Researcher: The binder covers a largely hydrophobic helical face of UPF0102 protein E2O90_08410, from Alphaproteobacteria, bordered by arginines and loops.

The target, possibly one domain of the protein, is: MTGRGTHGDRRRQARGRGRRAEALAALFLVCKGYRIVERSFRTRGGEIDIVALRGKTLAMVEVKYRARKADAAWSITPAQRRRIALCARGFIAAHPRFAGHYIRFDAVLMAPWRPPTHLRDAWRC

The starting minibinder, our first parent sequence, is: MSEEEKRRRKRERRRRVIEFLRKELAEFNKDLSPEEEEEFKQGMVEVLRAAGFFFEDDEDFFEEQ

The predicted pose of the binder on its target:
Amino acid sequence: MTGRGTHGDRRRQARGRGRRAEALAALFLVCKGYRIVERSFRTRGGEIDIVALRGKTLAMVEVKYRARKADAAWSITPAQRRRIALCARGFIAAHPRFAGHYIRFDAVLMAPWRPPTHLRDAWRC
Amino acid sequence: MSEEEKRRRKRERRRRVIEFLRKELAEFNKDLSPEEEEEFKQGMVEVLRAAGFFFEDDEDFFEEQ
Repeated sequence: MTGRGTHGDRRRQARGRGRRAEALAALFLVCKGYRIVERSFRTRGGEIDIVALRGKTLAMVEVKYRARKADAAWSITPAQRRRIALCARGFIAAHPRFAGHYIRFDAVLMAPWRPPTHLRDAWRC
Repeated sequence: MSEEEKRRRKRERRRRVIEFLRKELAEFNKDLSPEEEEEFKQGMVEVLRAAGFFFEDDEDFFEEQ
């Protein structure tokens, strides 16, 4: 009854589903008029799943995939929020053309068989 | 805004979405099993539906002025 693979195989499959969920979230944002500036932007201290632009706002987007969207909304821990905020400062430092833009922290909640939910201004730093 | 400008904006957004889809499918087709590819394509359809892309009243892009 143990049809599961090794631990490494489960991590690989989870990474694959995460990448696909991120691509679907990016598509949803494009449909809503956003331009995707960067994906999977990483620094030593953190990662931003999607940096999206619309008007004068740069949205730093976290993509969450859960069986239930309510669980996904509450899975963004204070430590993760800090890492995302630090990473966002690094992004702005590396791209001074955005210095006059507003920075917003968003989430996109993805769940099977349900439409995506875009939570604008999901947390403050 | 005129009706012609509304139709042009819709066509432009559709074009941008289609181009995004082509790029994403090209990137993922290299690494996905047939089952994973089908799930991903189904997910794309669901996102487009949720965004209203397939249910917009103005599917006719050749309307006269």

Modeller: The structures and binding effects are all model predictions, so experiments might show something different.

Researcher: The first design has phenylalanine in place of Val47, which lies in the binder's second helix against target Leu24, Leu27 and Phe28. What happens?

Modeller: Predicted affinity decreases sharply, and no reliable binding arrangement emerges. The ring may be too large for the space valine fills.

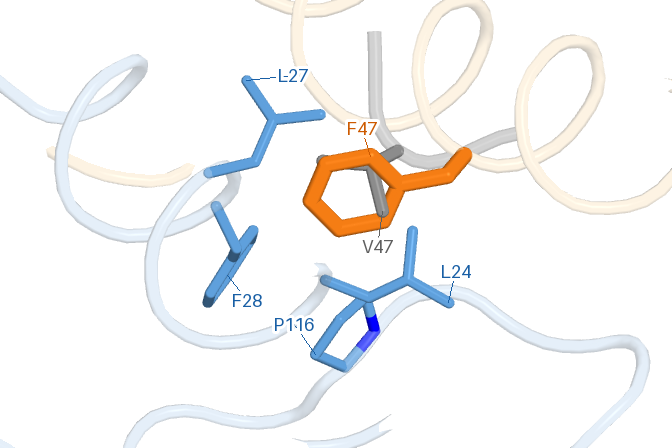
Phenylalanine in place of Val47 near target Leu24, Leu27 and Phe28, with the old side chain gray, the new one orange and target residues blue. Dashes in these pictures mark polar contacts in a single prediction; the text follows the consensus of the predictions, so the two can differ.

Researcher: What about leucine in place of Phe20, which rests on target Ala26, Leu27 and Val30 from the first helix?

Modeller: It ranks far worse, with its placement uncertain. Leucine is also hydrophobic, but probably cannot cover this patch as a broad ring does.

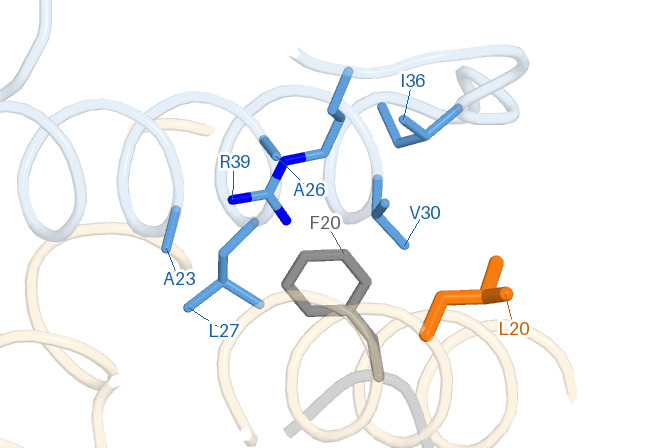
Leucine in place of Phe20, overlaid on the parent's pose, near target Ala26, Leu27 and Val30.

Researcher: Suppose leucine in place of Phe20 comes with isoleucine in place of Met44, which contacts target Leu24 and Leu27?

Modeller: That is a large predicted loss, without a trustworthy complex. The leucine mutation does as much alone, so isoleucine's effect is unknown.

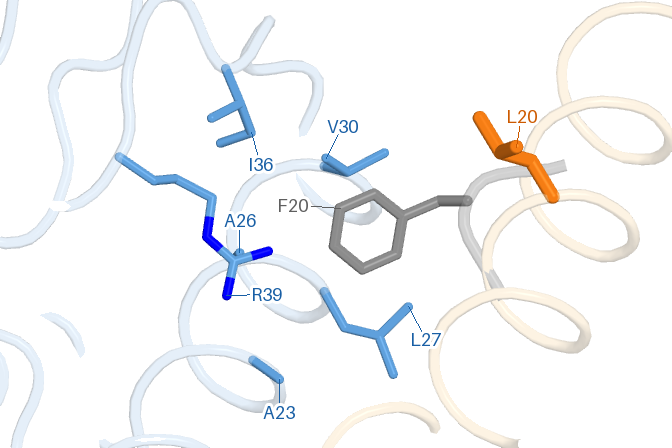
Leucine in place of Phe20 near target Ala26, Leu27 and Val30.

Researcher: Binder Glu24, in the first helix, forms a salt bridge with target Arg39. How does alanine in place of Glu24 fare?

Modeller: It is a much poorer predicted binder, with no dependable position. Alanine cannot pair with arginine, and this parent may rely on that pairing.

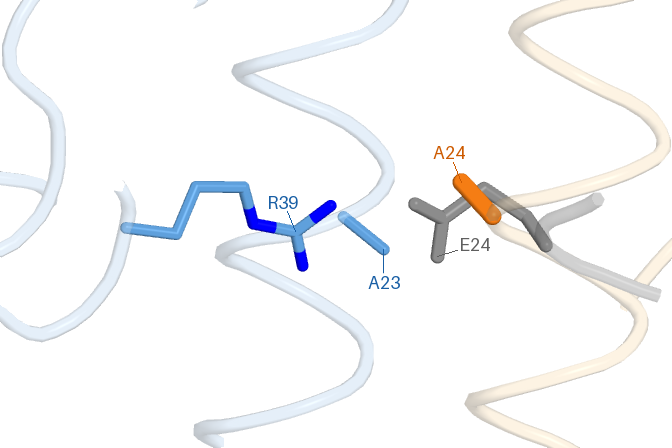
Alanine in place of Glu24, overlaid on the parent's pose, near target Ala23 and Arg39.

Researcher: Next is methionine in place of Arg16, which grazes target Val30 and Gly33, plus proline in place of Ala51, which meets target Phe28 and Cys31.

Modeller: The design ranks far worse, and its docking is unclear. Proline could disrupt the second helix, though neither mutation is isolated.

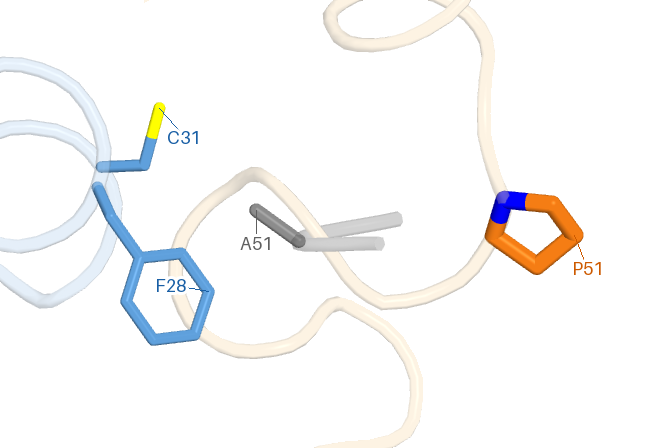
Proline in place of Ala51, overlaid on the parent's pose, near target Phe28 and Cys31.

Researcher: And phenylalanine in place of Leu21, which sits on target Leu27, with aspartate in place of Glu36, which brushes target Arg20?

Modeller: Predicted affinity decreases greatly, leaving no credible bound structure. The ring might crowd Leu27, or aspartate might weaken the second helix.

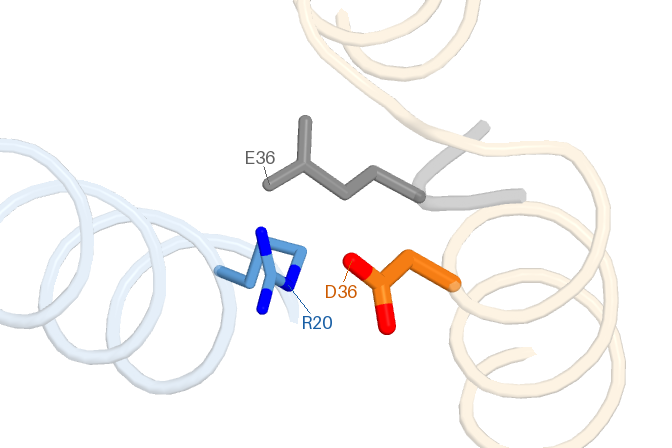
Aspartate in place of Glu36 near target Arg20.

Researcher: What if alanine in place of Glu24, the partner of target Arg39, joins glutamine in place of Met44, which covers target Leu24 and Leu27?

Modeller: The predicted loss is large and the geometry unresolved. A polar amide seems ill suited to those leucines, but the alanine alone could account for it.

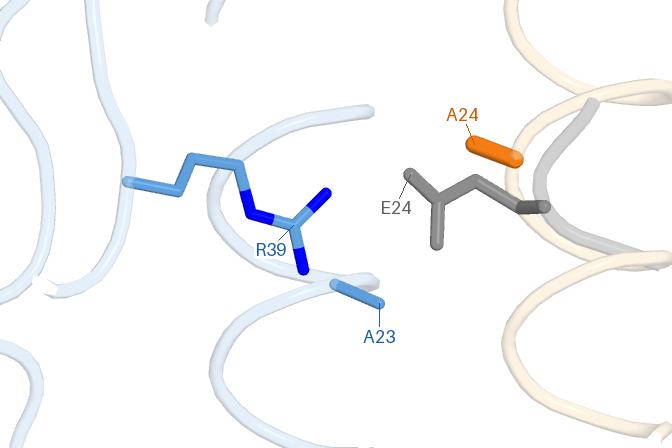
Alanine in place of Glu24, overlaid on the parent's pose, near target Ala23 and Arg39.

Researcher: How about leucine in place of Val47, against target Leu24, Leu27 and Phe28?

Modeller: It ranks far worse, with no convincing fit. Since phenylalanine does likewise, the site appears to need a compact side chain.

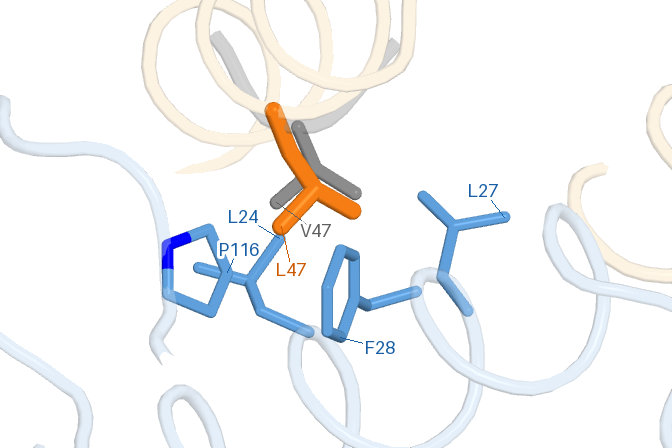
Leucine in place of Val47 near target Leu24, Leu27 and Phe28.

Researcher: Ala51 lies against target Phe28 and Cys31. What does methionine in place of Ala51 do?

Modeller: Predicted affinity decreases. Methionine keeps those contacts and reaches target Lys32, but binder Val47 loses target Leu24, and binder Arg16 nears the similarly charged target Arg35. The extra bulk may shift the helix.

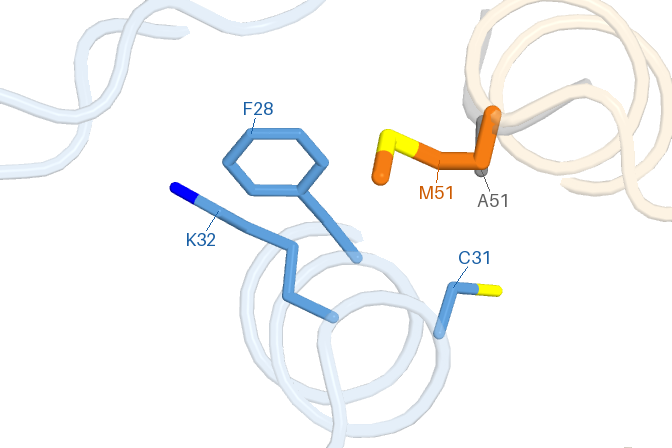
Methionine in place of Ala51 near target Phe28, Cys31 and Lys32.

Researcher: Now take arginine in place of Val17, which touches target Cys31, with valine in place of Phe20, over target Ala26, Leu27 and Val30.

Modeller: This is a far poorer predicted binder, of uncertain orientation. Adding charge to a hydrophobic patch and removing the ring could each contribute.

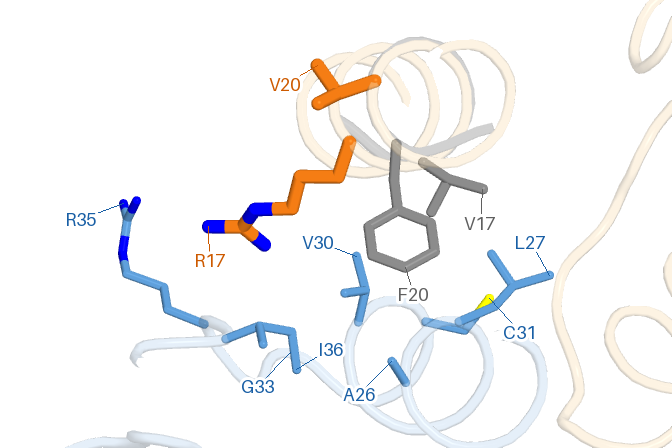
Arginine in place of Val17 and valine in place of Phe20, overlaid on the parent's pose, near target Leu27, Val30 and Cys31.

Researcher: Gly43, in the second helix, only skims target Leu24. What comes of glutamine in place of Gly43?

Modeller: Predicted affinity increases, making this the parent sequence. Glutamine settles against Leu24, and binder Asp31 gains a salt bridge with target Arg19, although binder Arg16 approaches target Arg35. Glutamine probably fills a gap and steadies the helix.

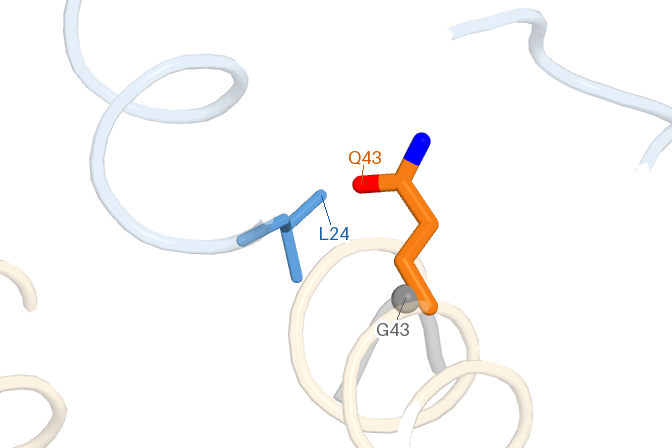
Glutamine in place of Gly43 near target Leu24.

Researcher: Glu46, in the same helix, has no persistent target contact. What about methionine in place of Glu46?

Modeller: It ranks better and joins Gln43 in the parent sequence. Methionine lies against Trp113 and Arg114 in a target loop, where its flexible, nonpolar chain likely extends the buried surface.

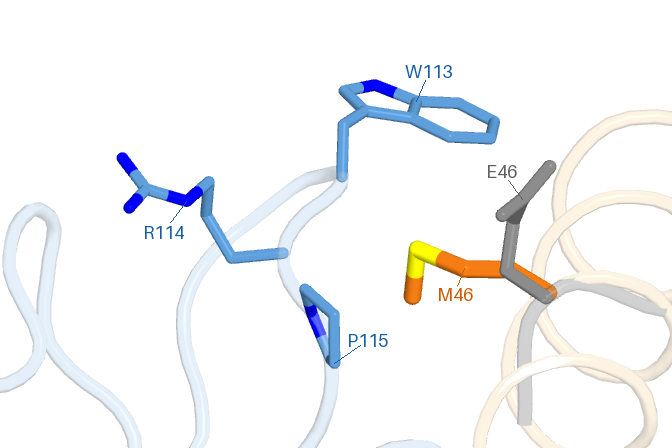
Methionine in place of Glu46 near target Trp113, Arg114 and Pro115.

Researcher: And tryptophan in place of Phe40, which now rests on target Arg20 and Leu24?

Modeller: That brings a predicted loss. Tryptophan keeps Arg20 but trades Leu24 for target Ala23. Binder Asp31 loses its salt bridge and binder Phe53 leaves target Cys31, suggesting that the larger ring displaces the binder.

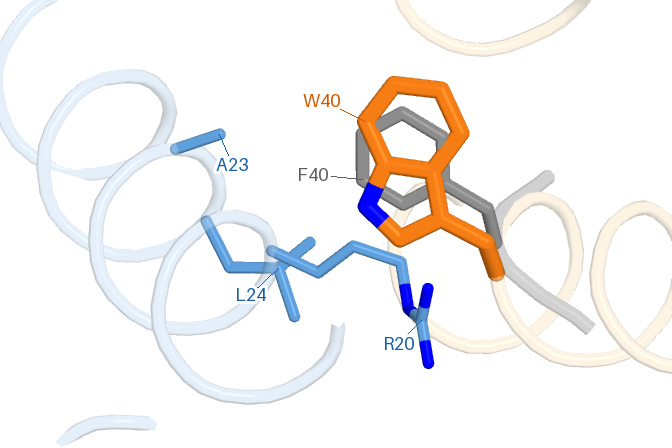
Tryptophan in place of Phe40 near target Arg20, Ala23 and Leu24.

Researcher: Leu32, in the binder's connecting loop, contacts target Arg20. How does tyrosine in place of Leu32 compare?

Modeller: It ranks about the same, so leucine stays. Tyrosine only brushes target Gly16, Arg19 and Arg20, and the Asp31 salt bridge disappears. This edge seems tolerant.

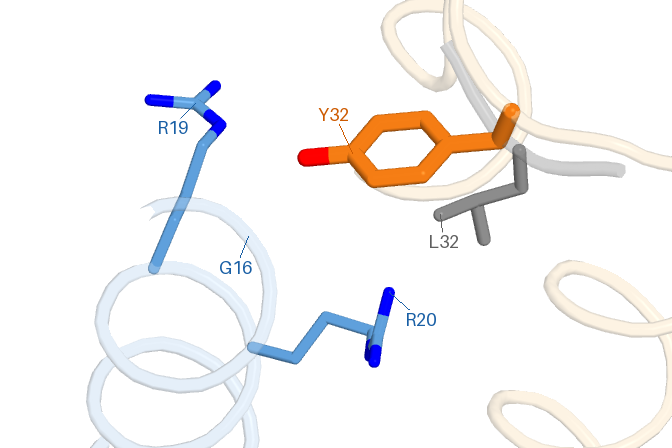
Tyrosine in place of Leu32 near target Gly16, Arg19 and Arg20.

Researcher: What about tyrosine in place of Phe53, which meets target Cys31 just beyond the second helix?

Modeller: Predicted affinity is essentially unchanged, and the parent stands. The ring still meets Cys31, while binder Arg13 gains contact with target Gly33. The hydroxyl apparently adds little.

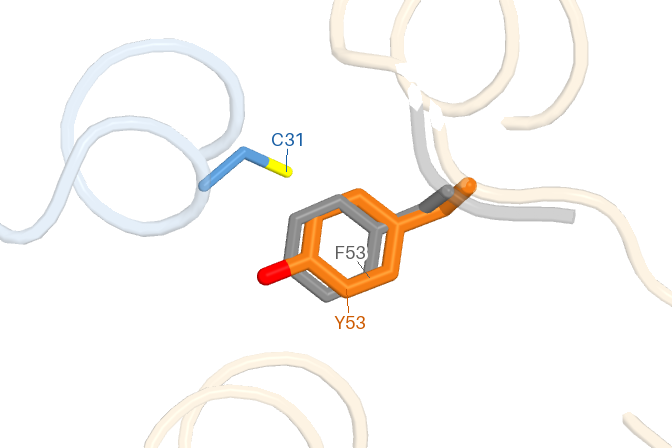
Tyrosine in place of Phe53 near target Cys31.

Researcher: On the current parent, what does leucine in place of Phe20 do, where the ring covers target Ala26, Leu27 and Val30?

Modeller: The design ranks far worse. Leucine retains only Leu27, and the Asp31 salt bridge is lost, supporting the idea that this patch needs the ring's breadth.

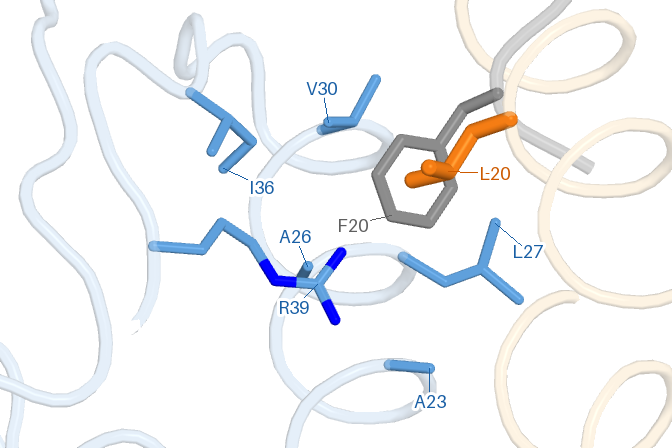
Leucine in place of Phe20 near target Ala26, Leu27 and Val30.

Researcher: Asp31 ends the first helix and pairs with target Arg19. What follows from lysine in place of Asp31?

Modeller: There is no clear predicted gain or loss, so aspartate remains. Lysine makes no lasting target contact, which suggests the salt bridge contributes little.

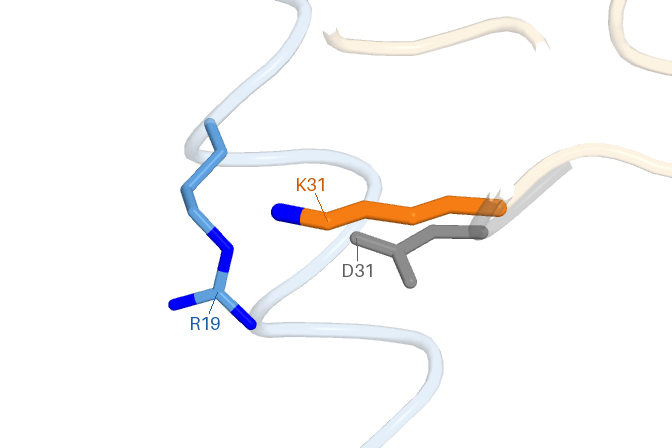
Lysine in place of Asp31 near target Arg19.

Researcher: Consider isoleucine in place of Arg13, which lightly touches target Val30, Cys31, Lys32 and Gly33, together with alanine in place of Glu24, the partner of target Arg39.

Modeller: This is a better predicted binder, and both mutations are kept. Isoleucine nestles against Cys31 and Gly33, Ala24 has no steady target contact, and binder Phe20 gains target Ala23. Added hydrophobic packing may make the salt bridge dispensable, unlike in the starting sequence, but neither mutation appears alone on this parent, so the credit cannot be assigned.

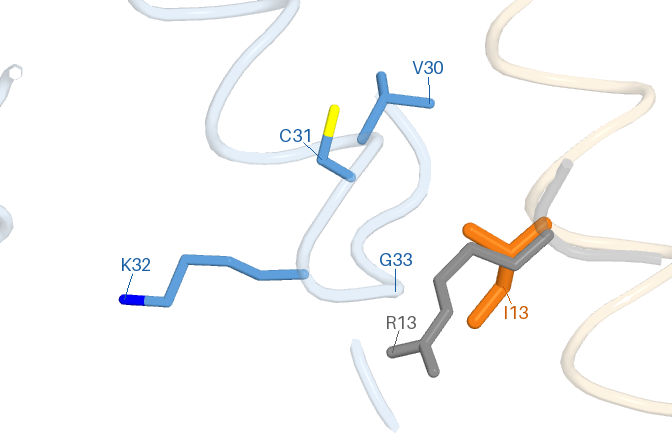
Isoleucine in place of Arg13 near target Val30, Cys31, Lys32 and Gly33.

Researcher: Which design is best overall?

Modeller: That last one, carrying Ile13, Ala24, Gln43 and Met46. It ranks far better than the start, and its interface is predicted with confidence.

Its sequence is: MSEEEKRRRKREIRRRVIEFLRKALAEFNKDLSPEEEEEFKQQMVMVLRAAGFFFEDDEDFFEEQ

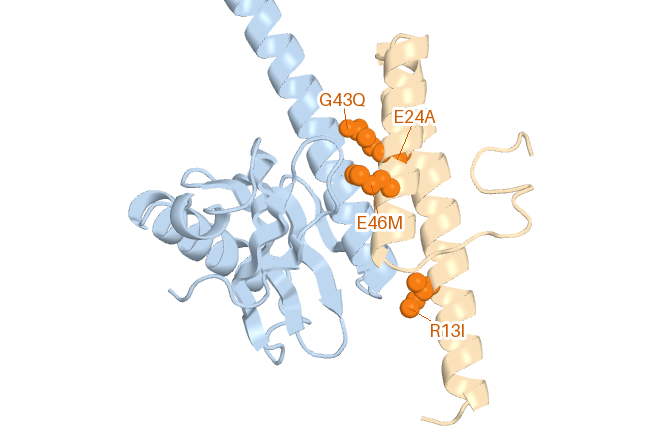
The final complex, with the target pale blue, the binder pale orange and side chains that differ from the start as orange spheres.

Researcher: So what does this target want from a binder?

Modeller: The predictions favor close hydrophobic packing along the target helix from Ala23 to Cys31. On the binder, that means a broad ring at Phe20, compact side chains at Val47 and Ala51, and phenylalanine over tryptophan at position 40. Val17, Leu21, Met44 and Leu48 complete that face, while Phe28 meets target Arg19, Arg20 and Ala23, though their individual needs are not established.

Around this core, the predictions favor glutamine over glycine at binder position 43, methionine at 46 against the target's Trp113 loop, and Ile13 together with Ala24. Binder positions 31, 32 and 53 tolerate the mutations tried. They argue against shrinking Phe20, enlarging Phe40, Val47 or Ala51, and removing the salt bridge to target Arg39 without added packing elsewhere.